The target is a surface-adhesin protein E-like domain-containing protein from Pseudomonadota.

Target sequence: MTRNKATVFLIYSALTAIVASGASATGDGEGEWRKYSQELNGDVYFFDTSRVERVENLHRVWSRIRYKTSVMGASSYQSLLEIDCSERTERILQNTFFSDKHWKNPAMNTDMTEKPKRQIPQDSATERLSGILCDQ

Starting minibinder: MKVKEFIKMLKGSPLLFKSKDDIIEFLEEVPEKDLDNEEIKQAFYKLAEDNKEKMTKEKLNPIYDFIDMFFDQNPNVQKLVKEAIKELKKE

Modelled complex:
Amino acid sequence: MTRNKATVFLIYSALTAIVASGASATGDGEGEWRKYSQELNGDVYFFDTSRVERVENLHRVWSRIRYKTSVMGASSYQSLLEIDCSERTERILQNTFFSDKHWKNPAMNTDMTEKPKRQIPQDSATERLSGILCDQ
Amino acid sequence: MKVKEFIKMLKGSPLLFKSKDDIIEFLEEVPEKDLDNEEIKQAFYKLAEDNKEKMTKEKLNPIYDFIDMFFDQNPNVQKLVKEAIKELKKE
Repeated sequence: MTRNKATVFLIYSALTAIVASGASATGDGEGEWRKYSQELNGDVYFFDTSRVERVENLHRVWSRIRYKTSVMGASSYQSLLEIDCSERTERILQNTFFSDKHWKNPAMNTDMTEKPKRQIPQDSATERLSGILCDQ
Repeated sequence: MKVKEFIKMLKGSPLLFKSKDDIIEFLEEVPEKDLDNEEIKQAFYKLAEDNKEKMTKEKLNPIYDFIDMFFDQNPNVQKLVKEAIKELKKE
């Protein structure tokens, strides 16, 4: 009989981190995550407004995706992106695939993976993020 | 990666595999053609490419990235595939 009373407390104790396990999936305790895209396929994109770094034309920002339909067993994803405002490119400096939708359980953990640059696709979530970061 | 985790990854790829039978059919090519690790990696890329019309580039690119990371971290995918086939057929 697990009423999961902890669950009840967790929900109503949103002022505590318990909320994160049931009601609030924004991850406020780990940053200040702002939605920057909601895709037609159901994926939702967030970036951490508290950790944006700028080095000349380069912006480094943590991005999170909550997947509607899993990707290789992952239900969420986090990456450290480097956006080049002049070249209109992105590069992944780190990424993690998570088995849950709340960035709590890493399934493929590669902390320092550096990927080749890619052109930012038109009409993409990354293009919207670059518009936010590069217009500053 | 353990065999059960590998199977979960494959089953958690509904944009690439519609059923367990699809997974088994894909994996069986590896021992049938005696594919090495690089050839298996290329087979995963081709699978993603063959299904690209079902997804946006923003969905497809993470699949390519996952494949890269997976093969970088797992040096003996041939063995993992053979074990996965055995496990899947027991189900």

All structures and outcomes here are computed predictions of the complex, not measurements.

## Variant 1

In binder helix 4, Glu58 touches target Ser124 and hydrogen-bonds to the Ala125 backbone, while Asp65 salt-bridges to target Arg118. What do Glu58Ala and Asp65Pro do?

Result: The variant scores far below the start, which remains the working design. Ala58 only grazes target Tyr45, and Pro65 target Phe97. The lost hydrogen bond may matter, and proline probably strains the helix.

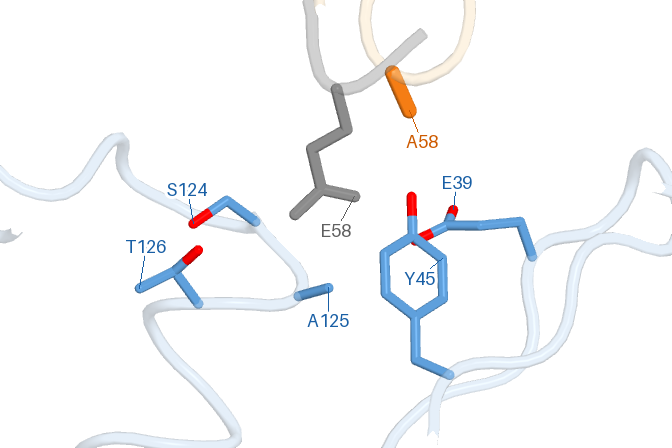
Glu58Ala near target Ser124 and Ala125, with the old side chain gray, the new orange and target residues blue. Each close-up shows one of several predicted models, with close polar atoms joined by dashes; the text goes by what most predictions agree on, which may be fewer bonds.

## Variant 2

Binder Asp68, also in helix 4, brushes target Lys115. What if Asp68Ala accompanies a charge reversal, Glu58Arg?

Result: The pair underperforms in silico. Ala68 makes no lasting contact. Arg58 bonds to target Glu39 and the Asp123 backbone but approaches Arg128, which may repel it.

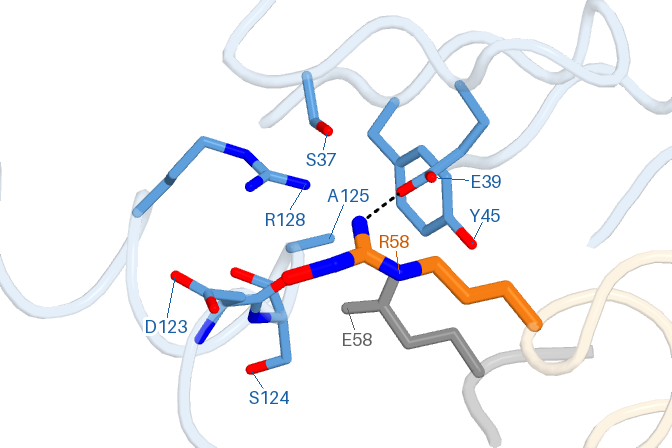
Glu58Arg near target Glu39, Asp123 and Arg128.

## Variant 3

Along helix 4, Asn61 touches target Arg118, Ile63 grazes target Val71 and Met72, and Met69 covers target Asn95, Phe97, Met108 and Thr110. How do Asn61Arg, Ile63Tyr and Met69Val fare?

Result: They score above the start, giving a new working design. Arg61 salt-bridges to target Glu90, despite nearby Arg118. Tyr63 rests against target Val71 and Met72 and hydrogen-bonds to the Ser70 backbone, while Val69 keeps target Met108 and Thr110. The added polar bonds plausibly help, though no swap is tested alone.

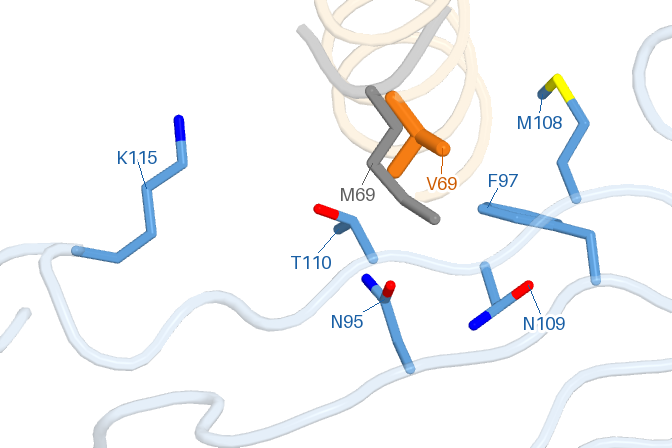
Met69Val near target Phe97, Met108 and Thr110.

## Variant 4

Binder loop residue Leu15 touches target Thr69, and Arg61 pairs with target Glu90. What follows from Leu15Phe and Arg61Ile?

Result: This variant scores far below the working design. Phe15 loses steady contact, and Ile61 merely skims target Arg118. Isoleucine cannot form the salt bridge, a likely cost.

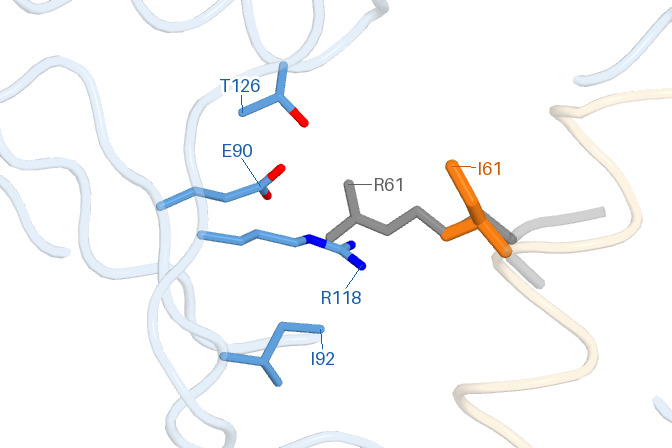
Arg61Ile near target Glu90 and Arg118.

## Variant 5

In helix 4, Lys59 bonds to target Asp43 and the Thr69 backbone, while Pro62 meets target Tyr67 and Val71. What happens with Lys59Arg and Pro62Phe?

Result: They underperform heavily in silico. Arg59 keeps both bonds, and Phe62 reaches target Ile65, Tyr67 and Tyr77. These contacts do not explain the drop, though the added bulk may displace neighbors: binder Leu15 loses target Thr69.

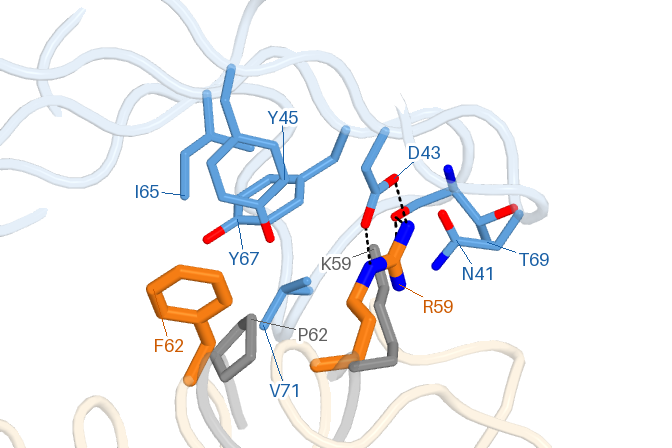
Lys59Arg and Pro62Phe near target Asp43, Ile65 and Tyr67.

## Variant 6

Binder Lys59 pairs with target Asp43, and Gln73, further along helix 4, hydrogen-bonds to the target's Asn109 backbone. What about Lys59Ser with Gln73Ile?

Result: The variant scores far lower. Ser59 hydrogen-bonds to target Asn41, and Ile73 leans on target Met108. These seem poor replacements for a salt bridge and backbone hydrogen bonds.

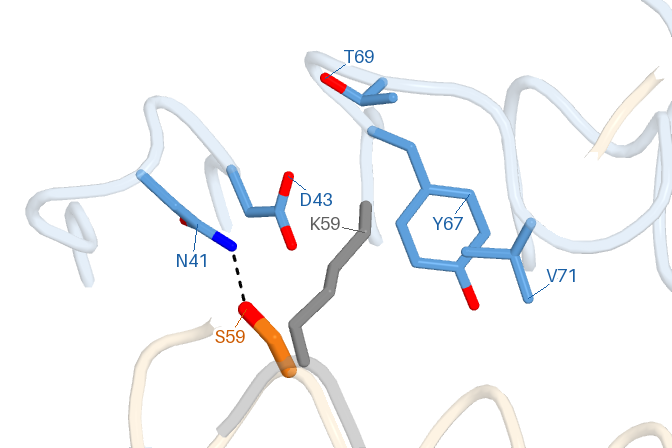
Lys59Ser near target Asn41, Asp43 and Thr69.

## Variant 7

Phe66 in helix 4 nestles among target Met72, Ala74, Phe97 and Met108, while Leu15 touches target Thr69. How do Leu15Ser and Phe66Ser compare?

Result: They score below the working design. Ser15 has no stable partner, and Ser66 retains only target Met72 and Phe97. Small, polar serine probably leaves this hydrophobic patch underfilled.

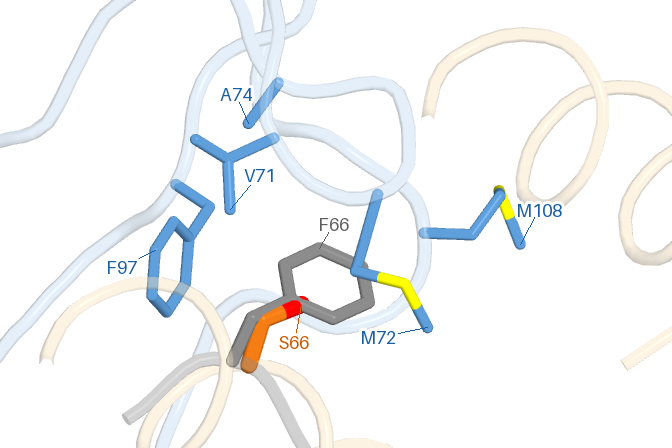
Phe66Ser near target Met72, Phe97 and Met108.

## Variant 8

Met9 in helix 1 touches target Met72, Arg61 pairs with target Glu90, and Phe70 in helix 4 touches target Met108. Where do Met9Ile, Arg61Asn and Phe70Ile lead?

Result: In silico, the trio underperforms by a wide margin. Ile9 keeps its partner, Asn61 returns to target Arg118, and Ile70 only brushes target Met72 and Met108. The missing salt bridge and looser packing may both contribute.

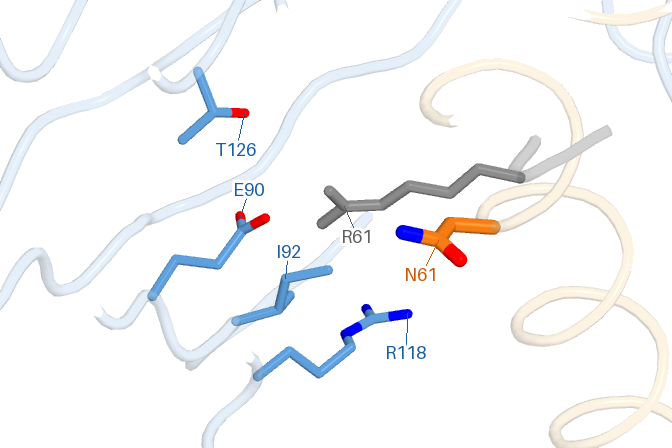
Arg61Asn near target Glu90 and Arg118.

## Variant 9

Binder loop residue Thr56 hydrogen-bonds to target Asn41, and Arg61 still pairs with target Glu90. What comes of Thr56Ile and Arg61Phe?

Result: The pair scores far below the working design. Ile56 lies against target Leu40 and Asn41, and Phe61 against target Arg118. Losing the Glu90 bridge again coincides with a large drop, suggesting that packing cannot replace it.

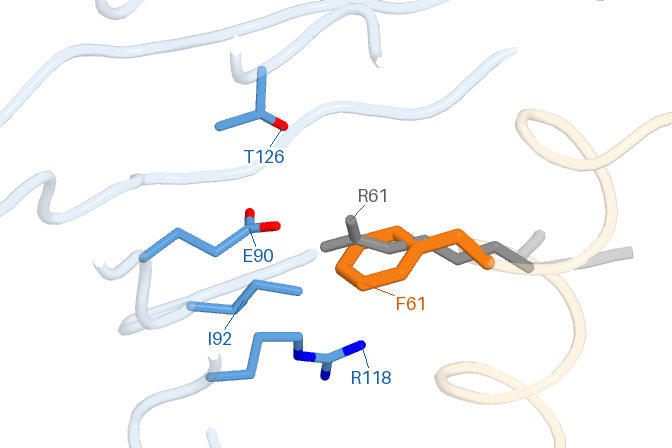
Arg61Phe near target Glu90 and Arg118.

## Variant 10

Target Met72 touches binder loop residue Ser13 and, faintly, Leu10 in helix 1. How do Leu10Asn and Ser13Met perform?

Result: They underperform sharply in silico. Met13 keeps the contact, while Asn10 has none that persists. The interface offers little explanation; perhaps asparagine disturbs the binder's own packing.

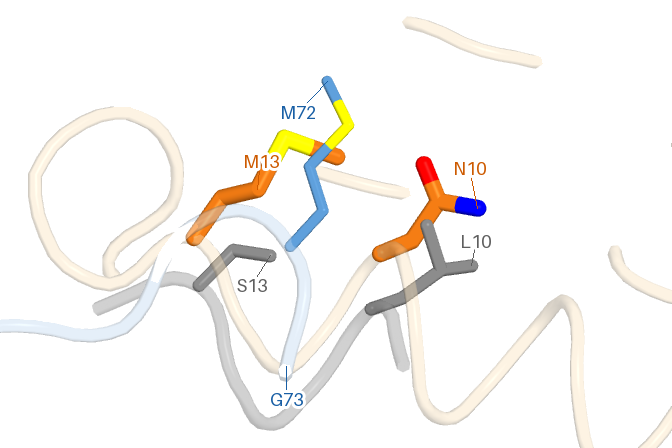
Ser13Met and Leu10Asn near target Met72 and Gly73.

## Variant 11

Pro31 in helix 2 has no steady target partner, whereas Asp65 salt-bridges to target Arg118. What do Pro31Asp and Asp65Asn bring?

Result: The variant outperforms the working design in silico and replaces it. Asp31 stays off the interface. Asn65 hydrogen-bonds to target Tyr77 and Asn95 and touches Phe97. A neutral amide may suit these partly aromatic surroundings, although Asp31 could contribute indirectly.

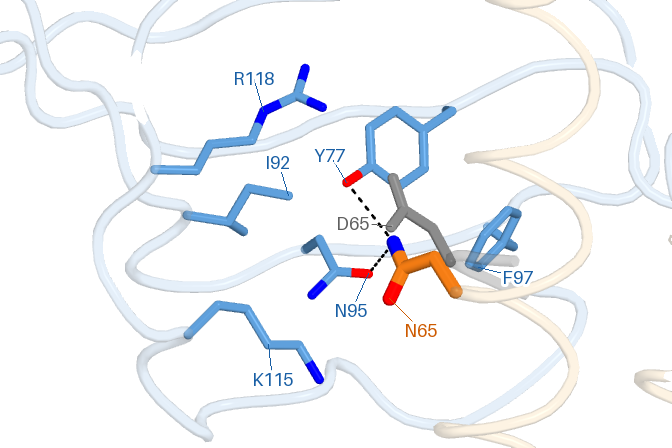
Asp65Asn near target Tyr77, Asn95 and Phe97.

## Variant 12

Binder loop residue Pro14 meets target Thr69, and Phe66 occupies the target's hydrophobic patch. What is the effect of Pro14Tyr with Phe66Val?

Result: It scores below the working design. Tyr14 just reaches target Ser70. Val66 touches target Val71, Met72 and Phe97 but loses Ala74 and Met108, so it is probably too short to span the patch.

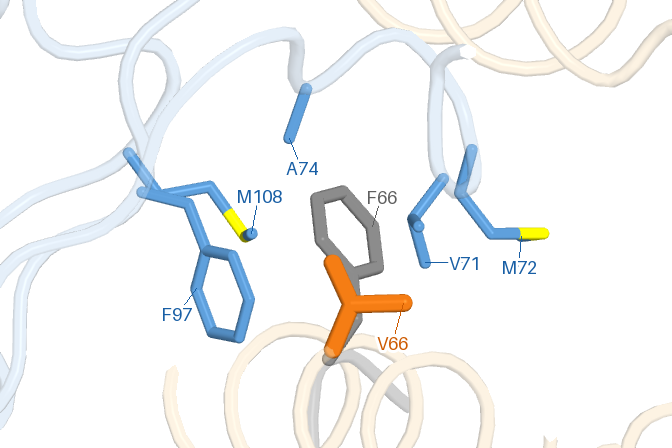
Phe66Val near target Met72, Ala74 and Met108.

## Variant 13

Ser13 contacts target Met72, Glu58 target Ser124 and Ala125, and Val69 target Met108 and Asp111. What happens with Ser13Tyr, Glu58Arg and Val69Tyr?

Result: The variant scores far lower. Its placement on the target is too uncertain to assign contacts, so crowding by the tyrosines is only a guess.

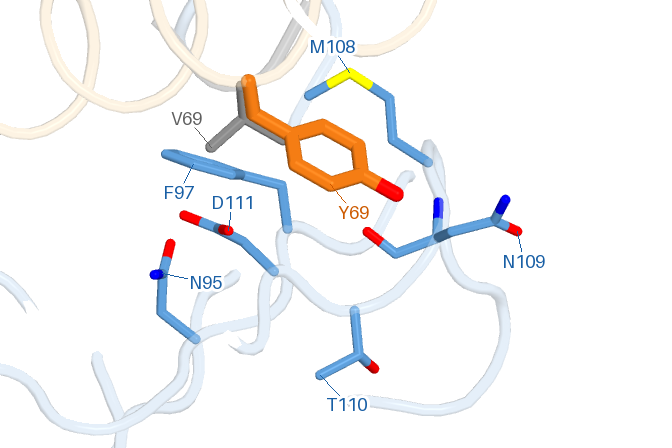
Val69Tyr, overlaid on the earlier design's pose, near target Met108 and Asp111.

## Variant 14

In helix 4, Pro62 touches target Tyr67 and Val71, and Asp72 lies near target Asp111. How do Pro62Ser and Asp72Lys fare?

Result: They score above the working design, and both are carried forward. Ser62 keeps both partners and adds a hydrogen bond to target Tyr67. Lys72 salt-bridges to target Asp111, although Lys115 is close. Turning repulsion into attraction likely helps, as may removing a helical proline.

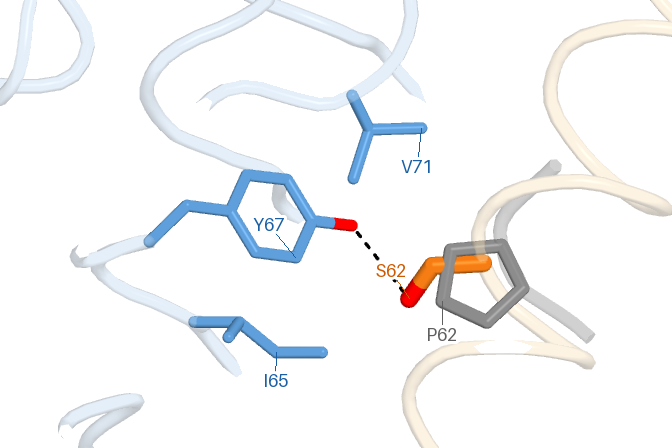
Pro62Ser near target Tyr67 and Val71.

## Variant 15

Pro14 touches target Thr69, Asp68 now salt-bridges to target Lys115, and Gln73 bonds to the target's Asn109 backbone. What about Pro14Leu, Asp68Ile and Gln73Phe?

Result: This set underperforms greatly in silico. Leu14 loses steady contact, Ile68 rests on target Lys115, and Phe73 on target Asn109 and Thr110. Hydrophobic groups seem ill suited to this polar stretch, and binder Gly12 also loses its backbone bond to target Met72.

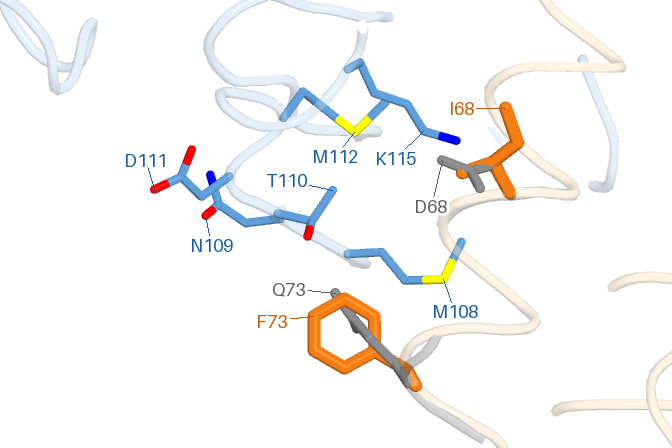
Gln73Phe and Asp68Ile near target Asn109, Thr110 and Lys115.

## Variant 16

Lys46 in helix 3 lacks a steady partner, Val69 touches target Met108 and Asp111, and Gln73 bonds to target Asn109. What do Lys46Glu, Val69Asp and Gln73Asn do?

Result: The variant scores about level with the working design and is not kept. Glu46 remains unengaged, and Asn73 preserves the backbone bond. Asp69 bonds to target Asn95 and Lys115, but binder Lys72 loses its bridge to target Asp111, so gains and losses may cancel.

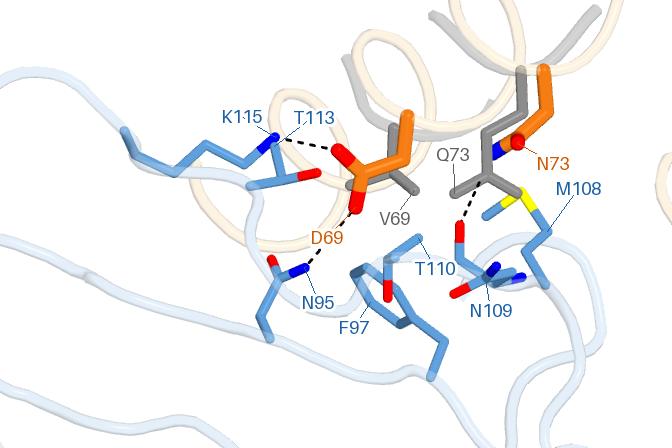
Val69Asp and Gln73Asn near target Asn95, Asn109 and Lys115.

## Variant 17

Lys59 bonds to target Asp43 and Thr69, and Gln73 to target Asn109. Where do Lys59Leu and Gln73Leu leave the design?

Result: It underperforms in silico. Leu59 settles against target Tyr67, and Leu73 against target Met108 and Thr110. Leucine side chains cannot make the polar bonds, which probably explains the decline.

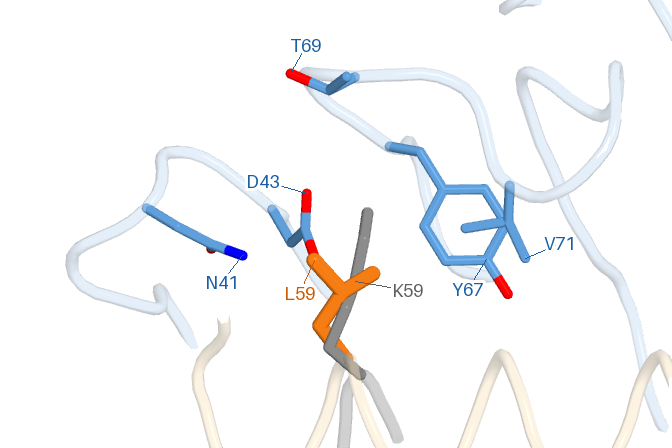
Lys59Leu near target Asp43, Tyr67 and Thr69.

## Variant 18

Lys59 pairs with target Asp43, Tyr63 lines the target loop from Ser70 to Met72, and Phe66 covers the hydrophobic patch. What follows from Lys59Tyr, Tyr63Arg and Phe66His?

Result: Together they score far below the working design. Tyr59 keeps the bond to target Thr69 but forms no salt bridge. Arg63 bonds to target Tyr67 and Val71 while giving up Ser70 and Met72, and His66 loses target Ala74. Both charge pairing and hydrophobic cover likely suffer.

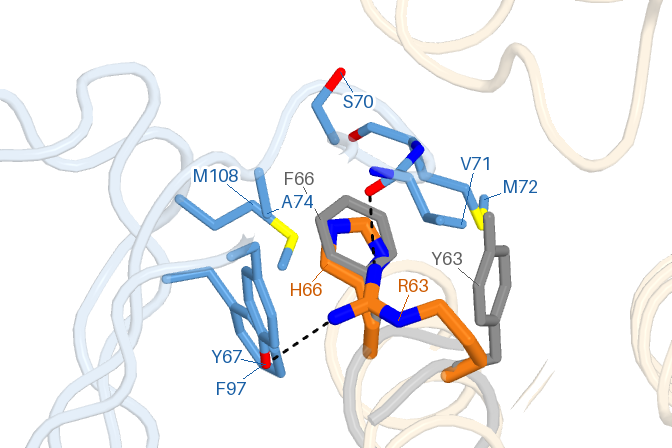
Phe66His and Tyr63Arg near target Val71, Met72 and Phe97.

## Variant 19

Glu58 hydrogen-bonds to the target's Ala125 backbone, and Tyr63 to its Ser70 backbone. How do Glu58Lys and Tyr63Pro perform?

Result: They underperform severely in silico. Lys58 finds no stable partner, and Pro63 keeps only target Met72. The binder shifts, and its Lys59 loses target Asp43 and Thr69, possibly because proline distorts helix 4.

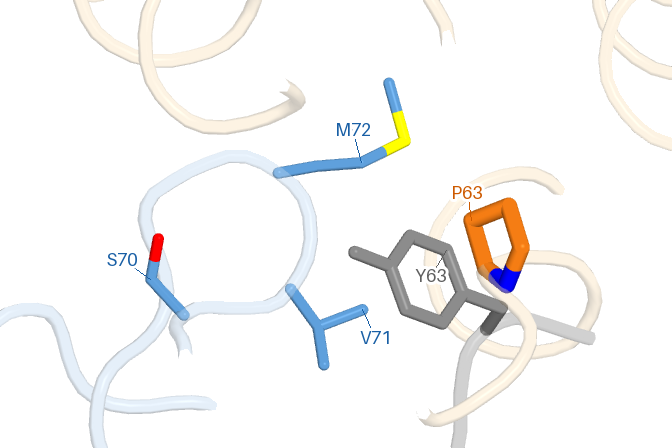
Tyr63Pro near target Ser70, Val71 and Met72.

## What the predictions favor

The best design is variant 14, which scores far above the start. It carries Pro31Asp, Asn61Arg, Pro62Ser, Ile63Tyr, Asp65Asn, Met69Val and Asp72Lys.

Final sequence: MKVKEFIKMLKGSPLLFKSKDDIIEFLEEVDEKDLDNEEIKQAFYKLAEDNKEKMTKEKLRSYYNFIDVFFKQNPNVQKLVKEAIKELKKE

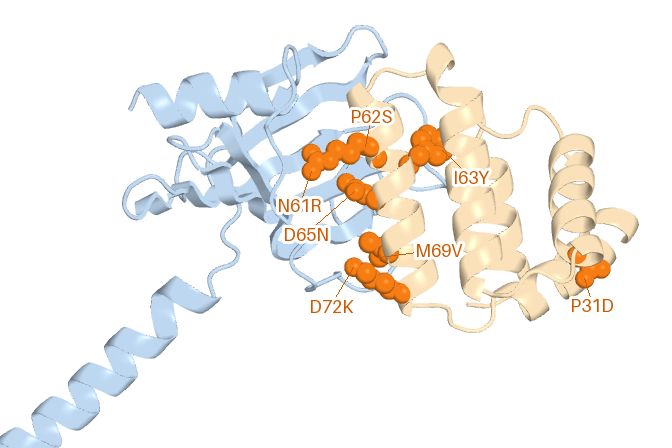
The final complex, with the target pale blue, the binder pale orange and side chains that differ from the start as orange spheres.

Because swaps come in groups, each position's role is inferred. The predictions favor a hydrophobic center on binder helix 4: aromatic Tyr63, Phe66 and Phe70, with compact Val69, covering target Val71, Met72, Phe97 and Met108. Alongside it, binder Gly12 holds the target's Ser70 to Gly73 loop through backbone hydrogen bonds.

Around that center they favor matched charges, with binder Lys59, Arg61 and Lys72 facing target Asp43, Glu90 and Asp111, and binder Asp68 facing target Lys115. Small, neutral polar side chains suit binder positions 62 and 65, while Glu58 and an amide at 73 reach the target backbone.

They disfavor trading these polar bonds for hydrophobic contacts, shrinking binder Phe66, placing a positive charge at 58, adding bulk at 13 to 15, and introducing proline into helix 4.